The target is a DUF1990 domain-containing protein from Streptomycetaceae.

Target sequence: MRNLTYDDVGITAKGGPVPPGFHKLQLRTPLGLDTYDRAAEALFTWKMHRATPFIRVPGHTPRAAPGVQVSLRAGPLTAPCEVVWTVNETHRTGFAYGTLTGHPECGEEAFVLERRPDDTTDFVIIAISRSSAWYATALGPAGRLLQRAVALQYAKSLKNLARSR

Starting minibinder: MSKEELKKAVKDAAAQFLKDIDDYEKKGEKAADAAKKSYDAYTKALKEYLDSFDVNDNENLAPILGLTIDVYLYAGVQRKKAAAR

Predicted starting complex, target first:
């Protein structure tokens, strides 16, 4: 049985203080004009994840919604997650998932699109996490840099998907 | 440094670290300083490359991402084996 492995579920939406021992990663990427709807579709259907090298999402995974569990693969690493919140407003949409038992990290990652009045869109990734495995703690800097590399590649993948016509 | 030079630095540092951590597994503490040194060199090179990365560039992170996953897994597996002894 798999359960969420951290206490502050929804922390990426609430904006509270980062819990002791946790790190915050935040990345904001402009996607450009007329990208919001295509980016939202790519995000909620896991297309962004599947377009990212070494990231795999099981083919039968439903659209992101609270309670949806997804066993992400990063190469040979299995990273089980559960979607914990969504936002679906006219100018702001996205979701976050949190880590389940067996995940090498412990925490929450949010993916949010923010549409501006001029119809440009920003993509925001927020991750608040720590390593859950003892060997990952010993490799601290490399693990955080891996997180950052994956987030950068997510942003590049989504930008490419949103600008495809 | 150019983007290609930064990318090469990451690849070279990762290769050296993977060799040094393998030596550490085989030789123990007498190889620990070399492994620590190459780990620090690798993380420094990777940070510099990621600081230069622009999502608008034509190239992607795939080669560096795969290499970083390998570093993370190989080092983790070696330390797990050592702890089990």
């Amino acid at each position: 049985m798999r359960n969420l492995t951290y206490d502050d579920v929804g922390i990426t939406a609430k904006g509270g203080p980062v819990p002791p021992g946790f790190h915050k990663l935040q990345l904001r990427t402009p996607l450009g004009l007329d990208t919001y709807d295509r980016a939202a579709e790519a995000l909620f259907t896991w297309k962004m994840h599947r377009a990212t090298p070494f990231i795999r999402v099981p083919g039968h995974t439903p659209r992101a919604a609270p309670g949806v569990q997804v066993s992400l693969r990063a190469g040979p690493l299995t990273a089980p997650c559960e979607v914990v919140w969504t936002v679906n407003e006219t100018h702001r949409t996205g979701f976050a998932y949190g880590t389940l038992t067996g995940h090498p990290e412990c925490g929450e990652e949010a993916f949010v699109l923010e549409r501006r009045p001029d119809d440009t869109t920003d993509f925001v990734i927020i991750a608040i996490s720590r390593s859950s495995a003892w060997y990952a703690t010993a490799l601290g800097p490399a693990g955080r840099l891996l997180q950052r590399a994956v987030a950068l590649q997510y942003a590049k993948s989504l930008k490419n998907l949103a600008r495809s016509r | 440094m150019s983007k290609e030079e930064l990318k090469k630095a990451v690849k070279d540092a990762a290769a050296q670290f993977l060799k040094d951590i393998d030596d550490y597994e085989k030789k123990g503490e007498k190889a620990a300083d070399a492994a620590k040194k190459s780990y620090d060199a690798y993380t420094k090179a990777l940070k510099e490359y990621l600081d230069s990365f622009d999502v608008n560039d034509n190239e992607n992170l795939a080669p560096i991402l795969g290499l970083t996953i390998d570093v993370y897994l190989y080092a983790g597996v070696q330390r797990k084996k050592a702890a089990a002894r």

All structures here are predicted, and every change in binding is a computational model's estimate rather than a measurement.

## Round 1: A62M

Ala62, early in the binder's helix 3, rests against Pro53 in a target loop. With methionine there, the design is predicted to bind more weakly, so the starting sequence remains the template.

Met62 reaches target Phe54 as well as Pro53, but contacts shift elsewhere, and binder Val55 loses its backbone hydrogen bond to target Lys156. The longer side chain may be nudging the binder into a less favorable position.

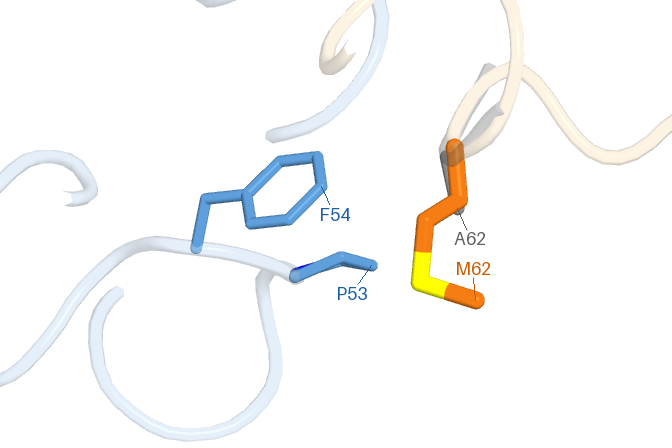
A62M beside target Pro53 and Phe54, with the old side chain in gray, the new one in orange and target residues in blue. Each close-up shows one of several predicted models, with close polar atoms joined by dashes; the text follows the consensus of the predictions, so the two can differ.

## Round 2: F53D and L61V

Binder Phe53, in the loop before helix 3, touches target Leu152. Binder Leu61, in helix 3, lies against target Ala149, Leu152 and Gln153, with a backbone hydrogen bond to the last. Predicted binding is far weaker for the pair, and both are dropped.

The model cannot place this variant reliably, so there are no new contacts to read. Putting a charge next to target Leu152 could be costly, but the two substitutions cannot be separated.

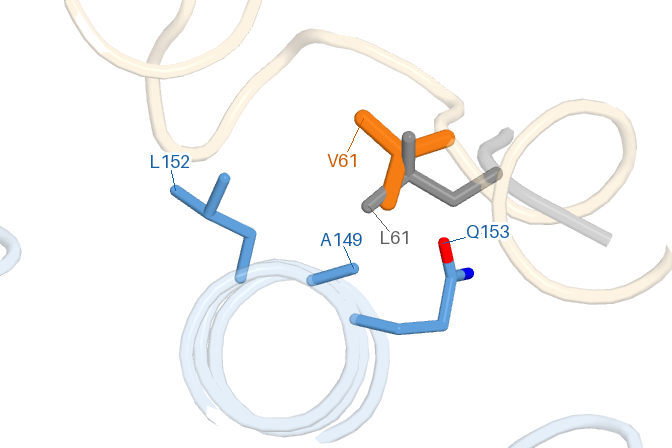
L61V with target Ala149, Leu152 and Gln153.

## Round 3: G76T

Gly76, farther along binder helix 3, only grazes target Tyr135 and Leu139. The threonine variant is predicted to bind more tightly and becomes the template.

Thr76 now sits against target Tyr135. A small branched side chain probably fills space that glycine leaves empty beside the ring. The gain comes even though binder Leu61 and Ile69 give up some contacts.

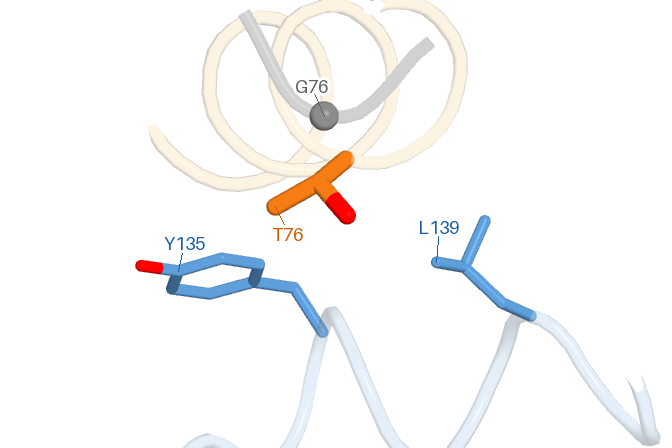
G76T next to target Tyr135 and Leu139.

## Round 4: T68V

Thr68, in the middle of binder helix 3, contacts target Leu146. Valine keeps its shape while swapping the hydroxyl for a methyl group. The result is predicted to bind much more weakly, and threonine stays.

No dependable bound structure emerges, so the contacts cannot explain why such a small change costs so much. The result alone does not show that the hydroxyl is needed.

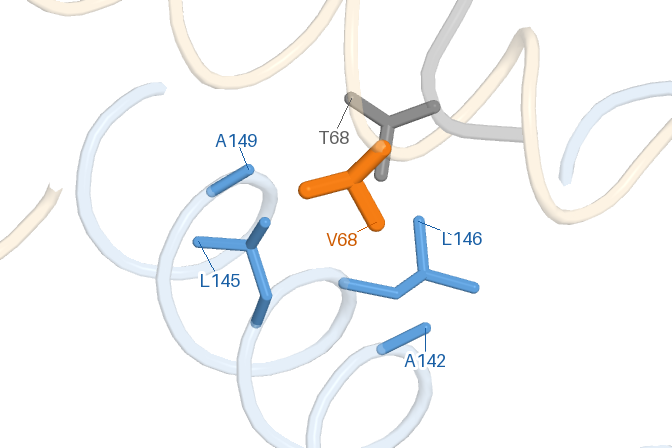
T68V among target Ala142, Leu145, Leu146 and Ala149.

## Round 5: L61D

In the current template, binder Leu61 leans on target Leu152 and Gln153. Aspartate at this position gives far tighter predicted binding and is carried forward alongside Thr76.

Asp61 forms a salt bridge with target Lys156. The neighboring binder loop also gains contacts, Phe53 with target Gln153 and Lys156, and Asn56 with target Lys159. The likely lesson is that this position faces a polar stretch of the target helix, where a side chain that can pair with lysine serves better than a hydrocarbon.

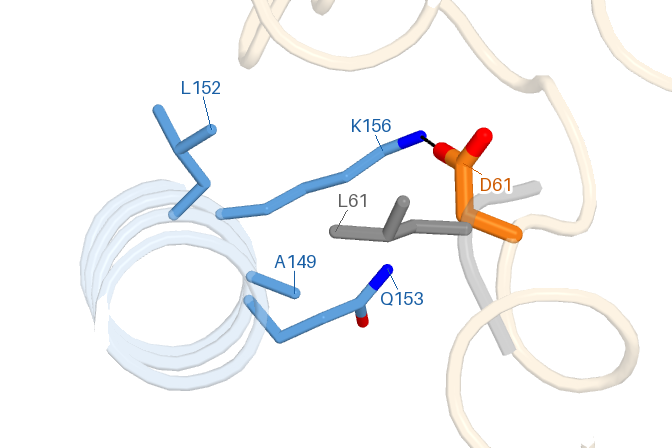
L61D with target Ala149, Leu152, Gln153 and Lys156.

## Round 6: T68I and K80R

Both substitutions are in binder helix 3, where Thr68 touches target Leu146 and Lys80 touches target Tyr135. Predicted binding is essentially unchanged, and the template is kept.

Ile68 still meets Leu146, while Arg80 adds a hydrogen bond to Tyr135 without a net benefit. Unless the two effects cancel, binder position 68 can manage without a hydroxyl in this template, which leaves the valine result unexplained.

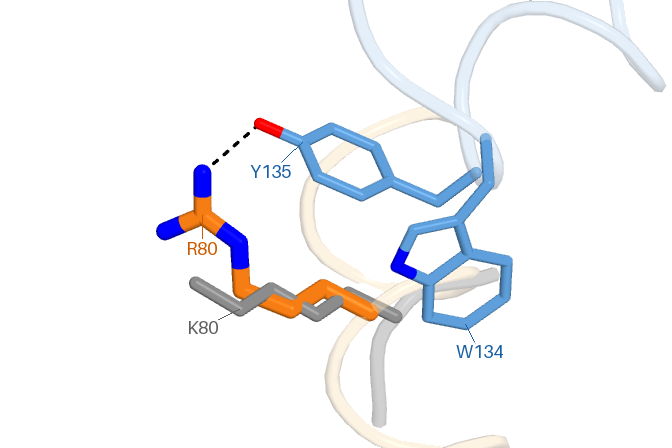
K80R beside target Trp134 and Tyr135.

## Round 7: F53Y

The binder's loop residue Phe53 now lies across target Leu152, Gln153 and Lys156. Tyrosine is predicted to bind about as tightly and is not adopted.

The ring stays on Leu152 and Lys156 and gains a hydrogen bond to Gln153, while binder Asn56 loses its hydrogen bond to target Lys159. This looks like an even trade, with either aromatic ring supplying the packing.

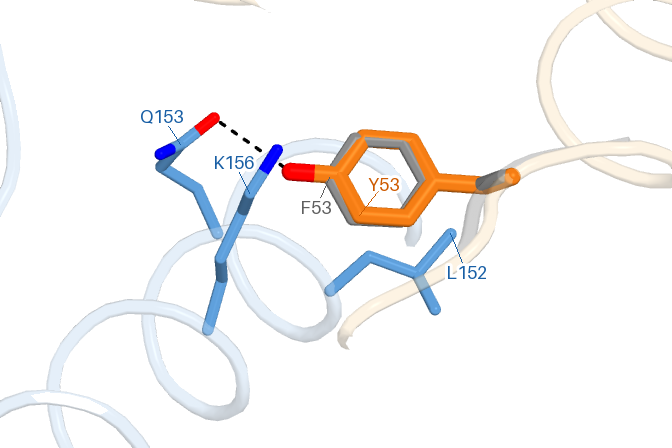
F53Y against target Leu152, Gln153 and Lys156.

## Round 8: L73H and R79L

In binder helix 3, Leu73 touches the target's loop residue Pro76, and Arg79 runs alongside target Tyr135 and Ala138. Together the substitutions are predicted to tighten binding, and both enter the template.

His73 contacts target Pro76 and Leu77, and Leu79 nestles among target Trp134, Tyr135 and Leu139. Binder Ile69 and Tyr72 also pick up contacts with target Leu77. Leucine plausibly suits the aromatic, greasy patch better than arginine does, but improved packing on the loop could matter too, and neither substitution is tested alone.

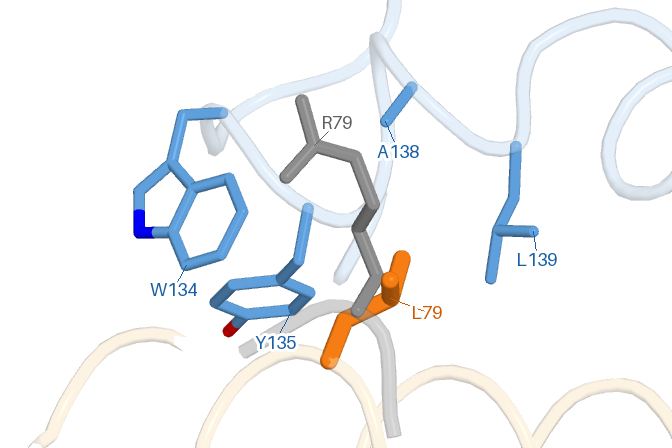
R79L with target Trp134, Tyr135, Ala138 and Leu139.

## Round 9: E29K and K47Q

These two sit in binder helix 2, where Glu29 has no lasting contact with the target and Lys47 rests on target Leu145. The model predicts no real difference in binding, so neither is kept.

Lys29 also stays off the interface, and Gln47 preserves the Leu145 contact. That contact probably needs only the nonpolar base of the side chain, which lysine and glutamine share.

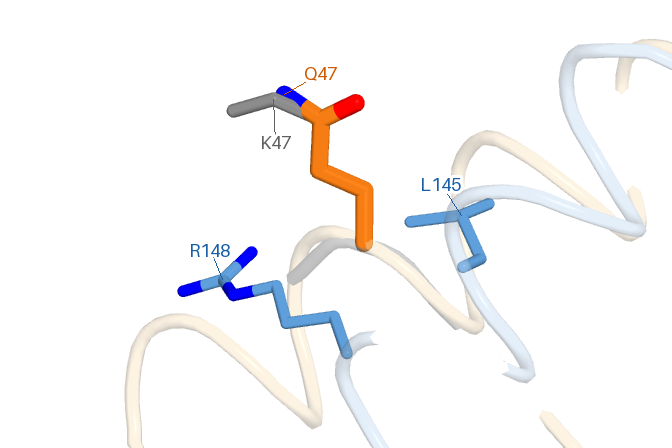
K47Q near target Leu145 and Arg148.

## Round 10: K80A

Lys80, near the end of binder helix 3, lies against target Tyr135. Trimming it to alanine leaves predicted binding about level, and the template retains lysine.

Ala80 still touches Tyr135, although binder Tyr39 loses its hydrogen bond to the backbone of target Leu139. Taken with the arginine variant, this suggests that neither length nor charge matters much at position 80.

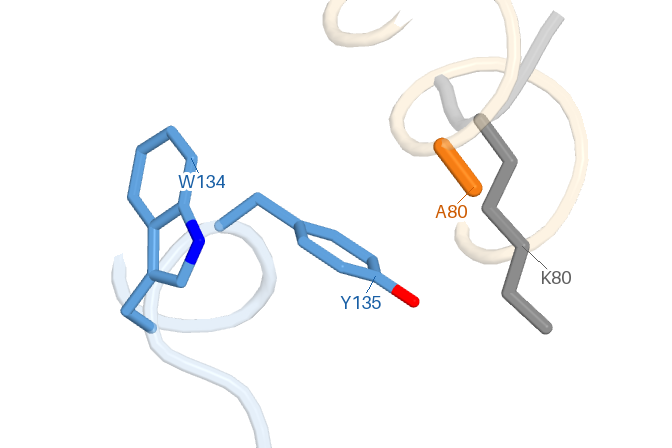
K80A next to target Trp134 and Tyr135.

## Round 11: D70F and L79V

Within binder helix 3, Asp70 only brushes target Pro76, whereas Leu79 contacts target Trp134, Tyr135 and Leu139. This variant is predicted to bind much like the template, which stands.

Phe70 finds no stable partner, so the added hydrophobic surface seems wasted. Val79 keeps only the Tyr135 contact, suggesting that a smaller nonpolar residue can suffice there.

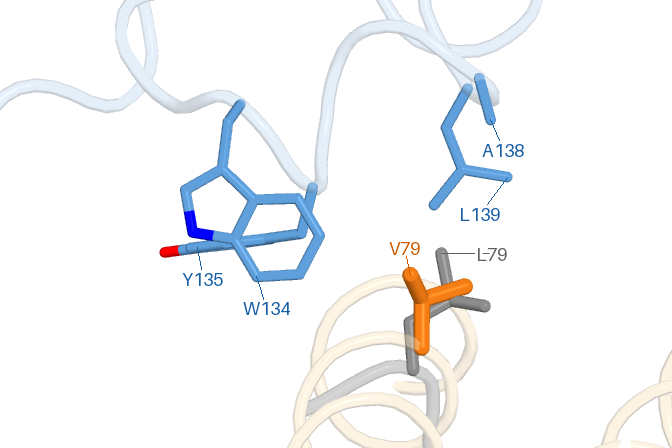
L79V with target Trp134, Tyr135, Ala138 and Leu139.

## Round 12: D51I and E59Q

Asp51 in binder helix 2 makes a salt bridge with target Arg148, and Glu59 in the binder loop has a backbone hydrogen bond to target Lys156. Computed binding hardly moves when both are replaced, and the template is unchanged.

Ile51 makes no consistent target contact, while Gln59 keeps the backbone bond. The Arg148 salt bridge appears dispensable, perhaps because water competes for it, though a new backbone hydrogen bond from binder Asp57 to target Lys156 may compensate.

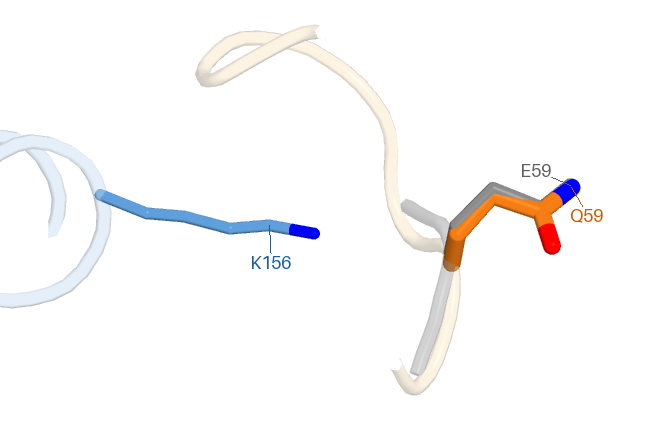
E59Q beside target Lys156.

## Round 13: D61N

Binder Asp61 pairs with target Lys156, and asparagine removes its charge while keeping its size. The two versions are predicted to bind about equally well, so aspartate remains.

Asn61 hydrogen bonds to the same lysine. This refines the reading of round 5: a short polar partner for Lys156 seems to be enough, with or without a negative charge.

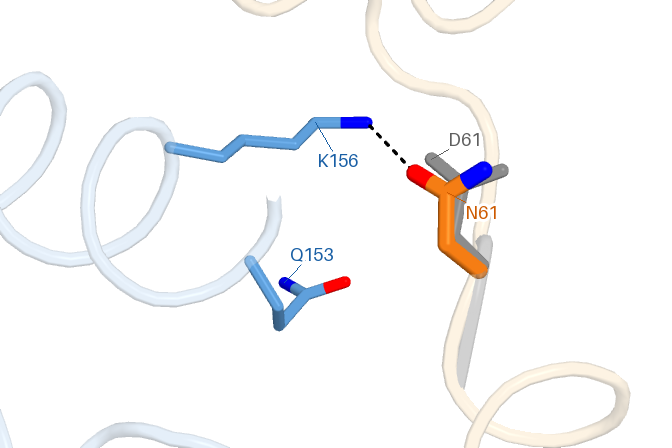
D61N with target Gln153 and Lys156.

## Round 14: E59D

Glu59 in the binder loop engages target Lys156 through a backbone hydrogen bond. Shortening it to aspartate has no appreciable effect on predicted binding and is not carried forward.

Asp59 makes the same bond, as Gln59 does in round 12. A main-chain interaction would be expected to tolerate such side-chain changes.

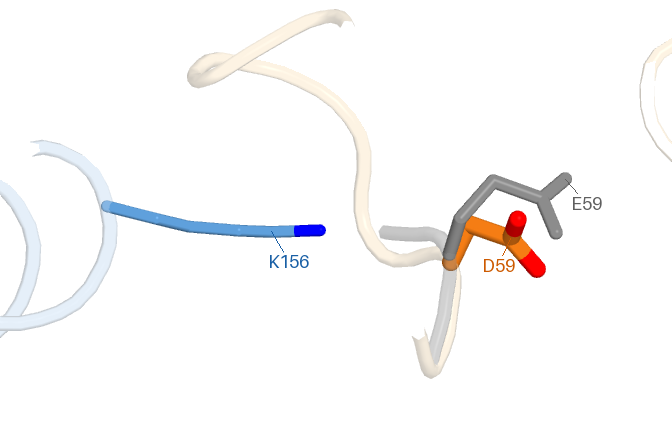
E59D near target Lys156.

## Round 15: I69M

Ile69 in binder helix 3 sits against target Phe54, Ala74 and Leu77. With methionine, the design is predicted to bind neither more tightly nor more weakly, and isoleucine is retained.

Met69 keeps target Phe54 and Ala74 and trades Leu77 for target Ile55, while binder Leu65 slips off Phe54. The flexible chain apparently rearranges the hydrophobic packing without improving it.

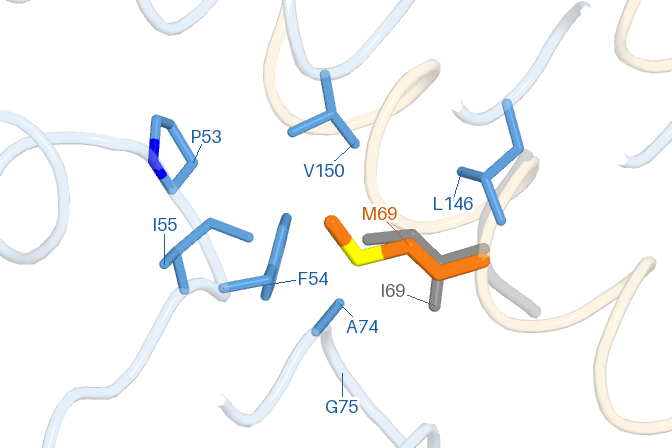
I69M among target residues including Phe54, Ile55 and Ala74.

## Round 16: K47D and T76V

Lys47 in binder helix 2 touches target Leu145, and Thr76 in binder helix 3 touches target Tyr135 and Leu139. Predicted binding comes out about the same, so neither substitution joins the template.

Asp47 holds on to Leu145 and adds a salt bridge with target Arg148, another hint that pairing with this arginine is worth little. Val76 still contacts Tyr135, which fits the idea that threonine helps through its shape more than its hydroxyl.

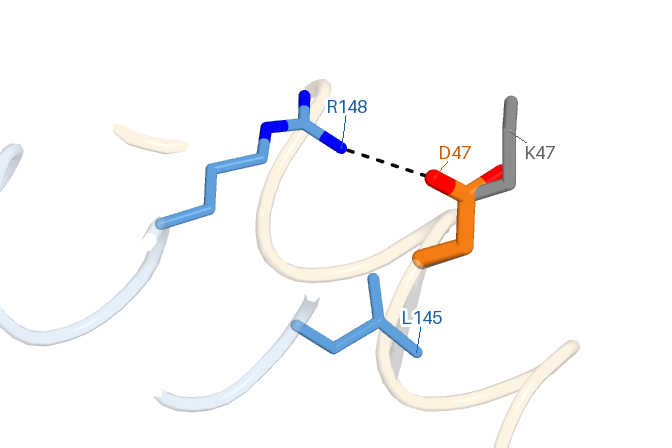
K47D with target Leu145 and Arg148.

## The best design and what the predictions favor

The best design is the template from round 8, carrying L61D, L73H, G76T and R79L. Its interface is modelled with confidence, and it is predicted to bind far more tightly than the start.

Final sequence: MSKEELKKAVKDAAAQFLKDIDDYEKKGEKAADAAKKSYDAYTKALKEYLDSFDVNDNENDAPILGLTIDVYHYATVQLKKAAAR

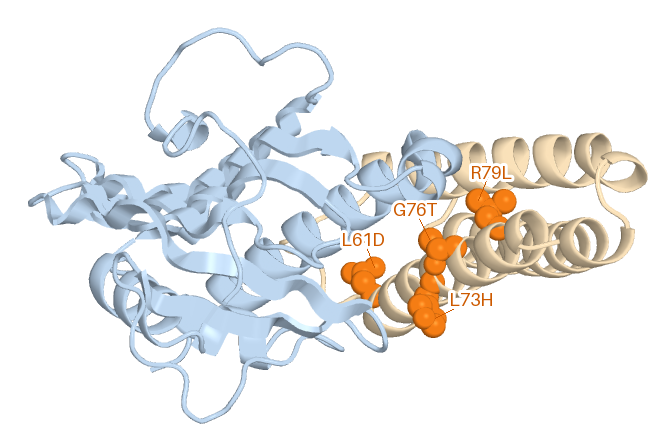
The whole final complex, with the target in pale blue, the binder in pale orange and side chains that differ from the start as orange spheres.

The predictions favor a binder that covers the target's hydrophobic helical face and nearby loops, then turns polar near target Lys156 and Lys159. The clearest preference is for a short polar residue, aspartate or asparagine, at binder position 61 facing Lys156. At the patch formed by target Trp134, Tyr135 and Leu139, they favor a small branched residue over glycine at binder position 76. A nonpolar residue at 79 is favored together with histidine at 73, which meets target Pro76 and Leu77.

The rest of the modelled interface is largely packing. Binder Tyr39, Thr43, Leu46 and Leu50 line the target from Leu139 to Leu152, and binder Leu65 and Tyr72 bridge its helix and loops, though none of these is varied. Binder position 53 accepts phenylalanine or tyrosine, and 69 accepts isoleucine or methionine. The substitutions tried at binder positions 29, 47, 51, 59, 70 and 80 bring no predicted gain, even when they add a hydrogen bond or salt bridge.

The predictions argue against methionine at binder position 62, against combining Asp53 with Val61, and against valine at 68, at least in the template where it is tried.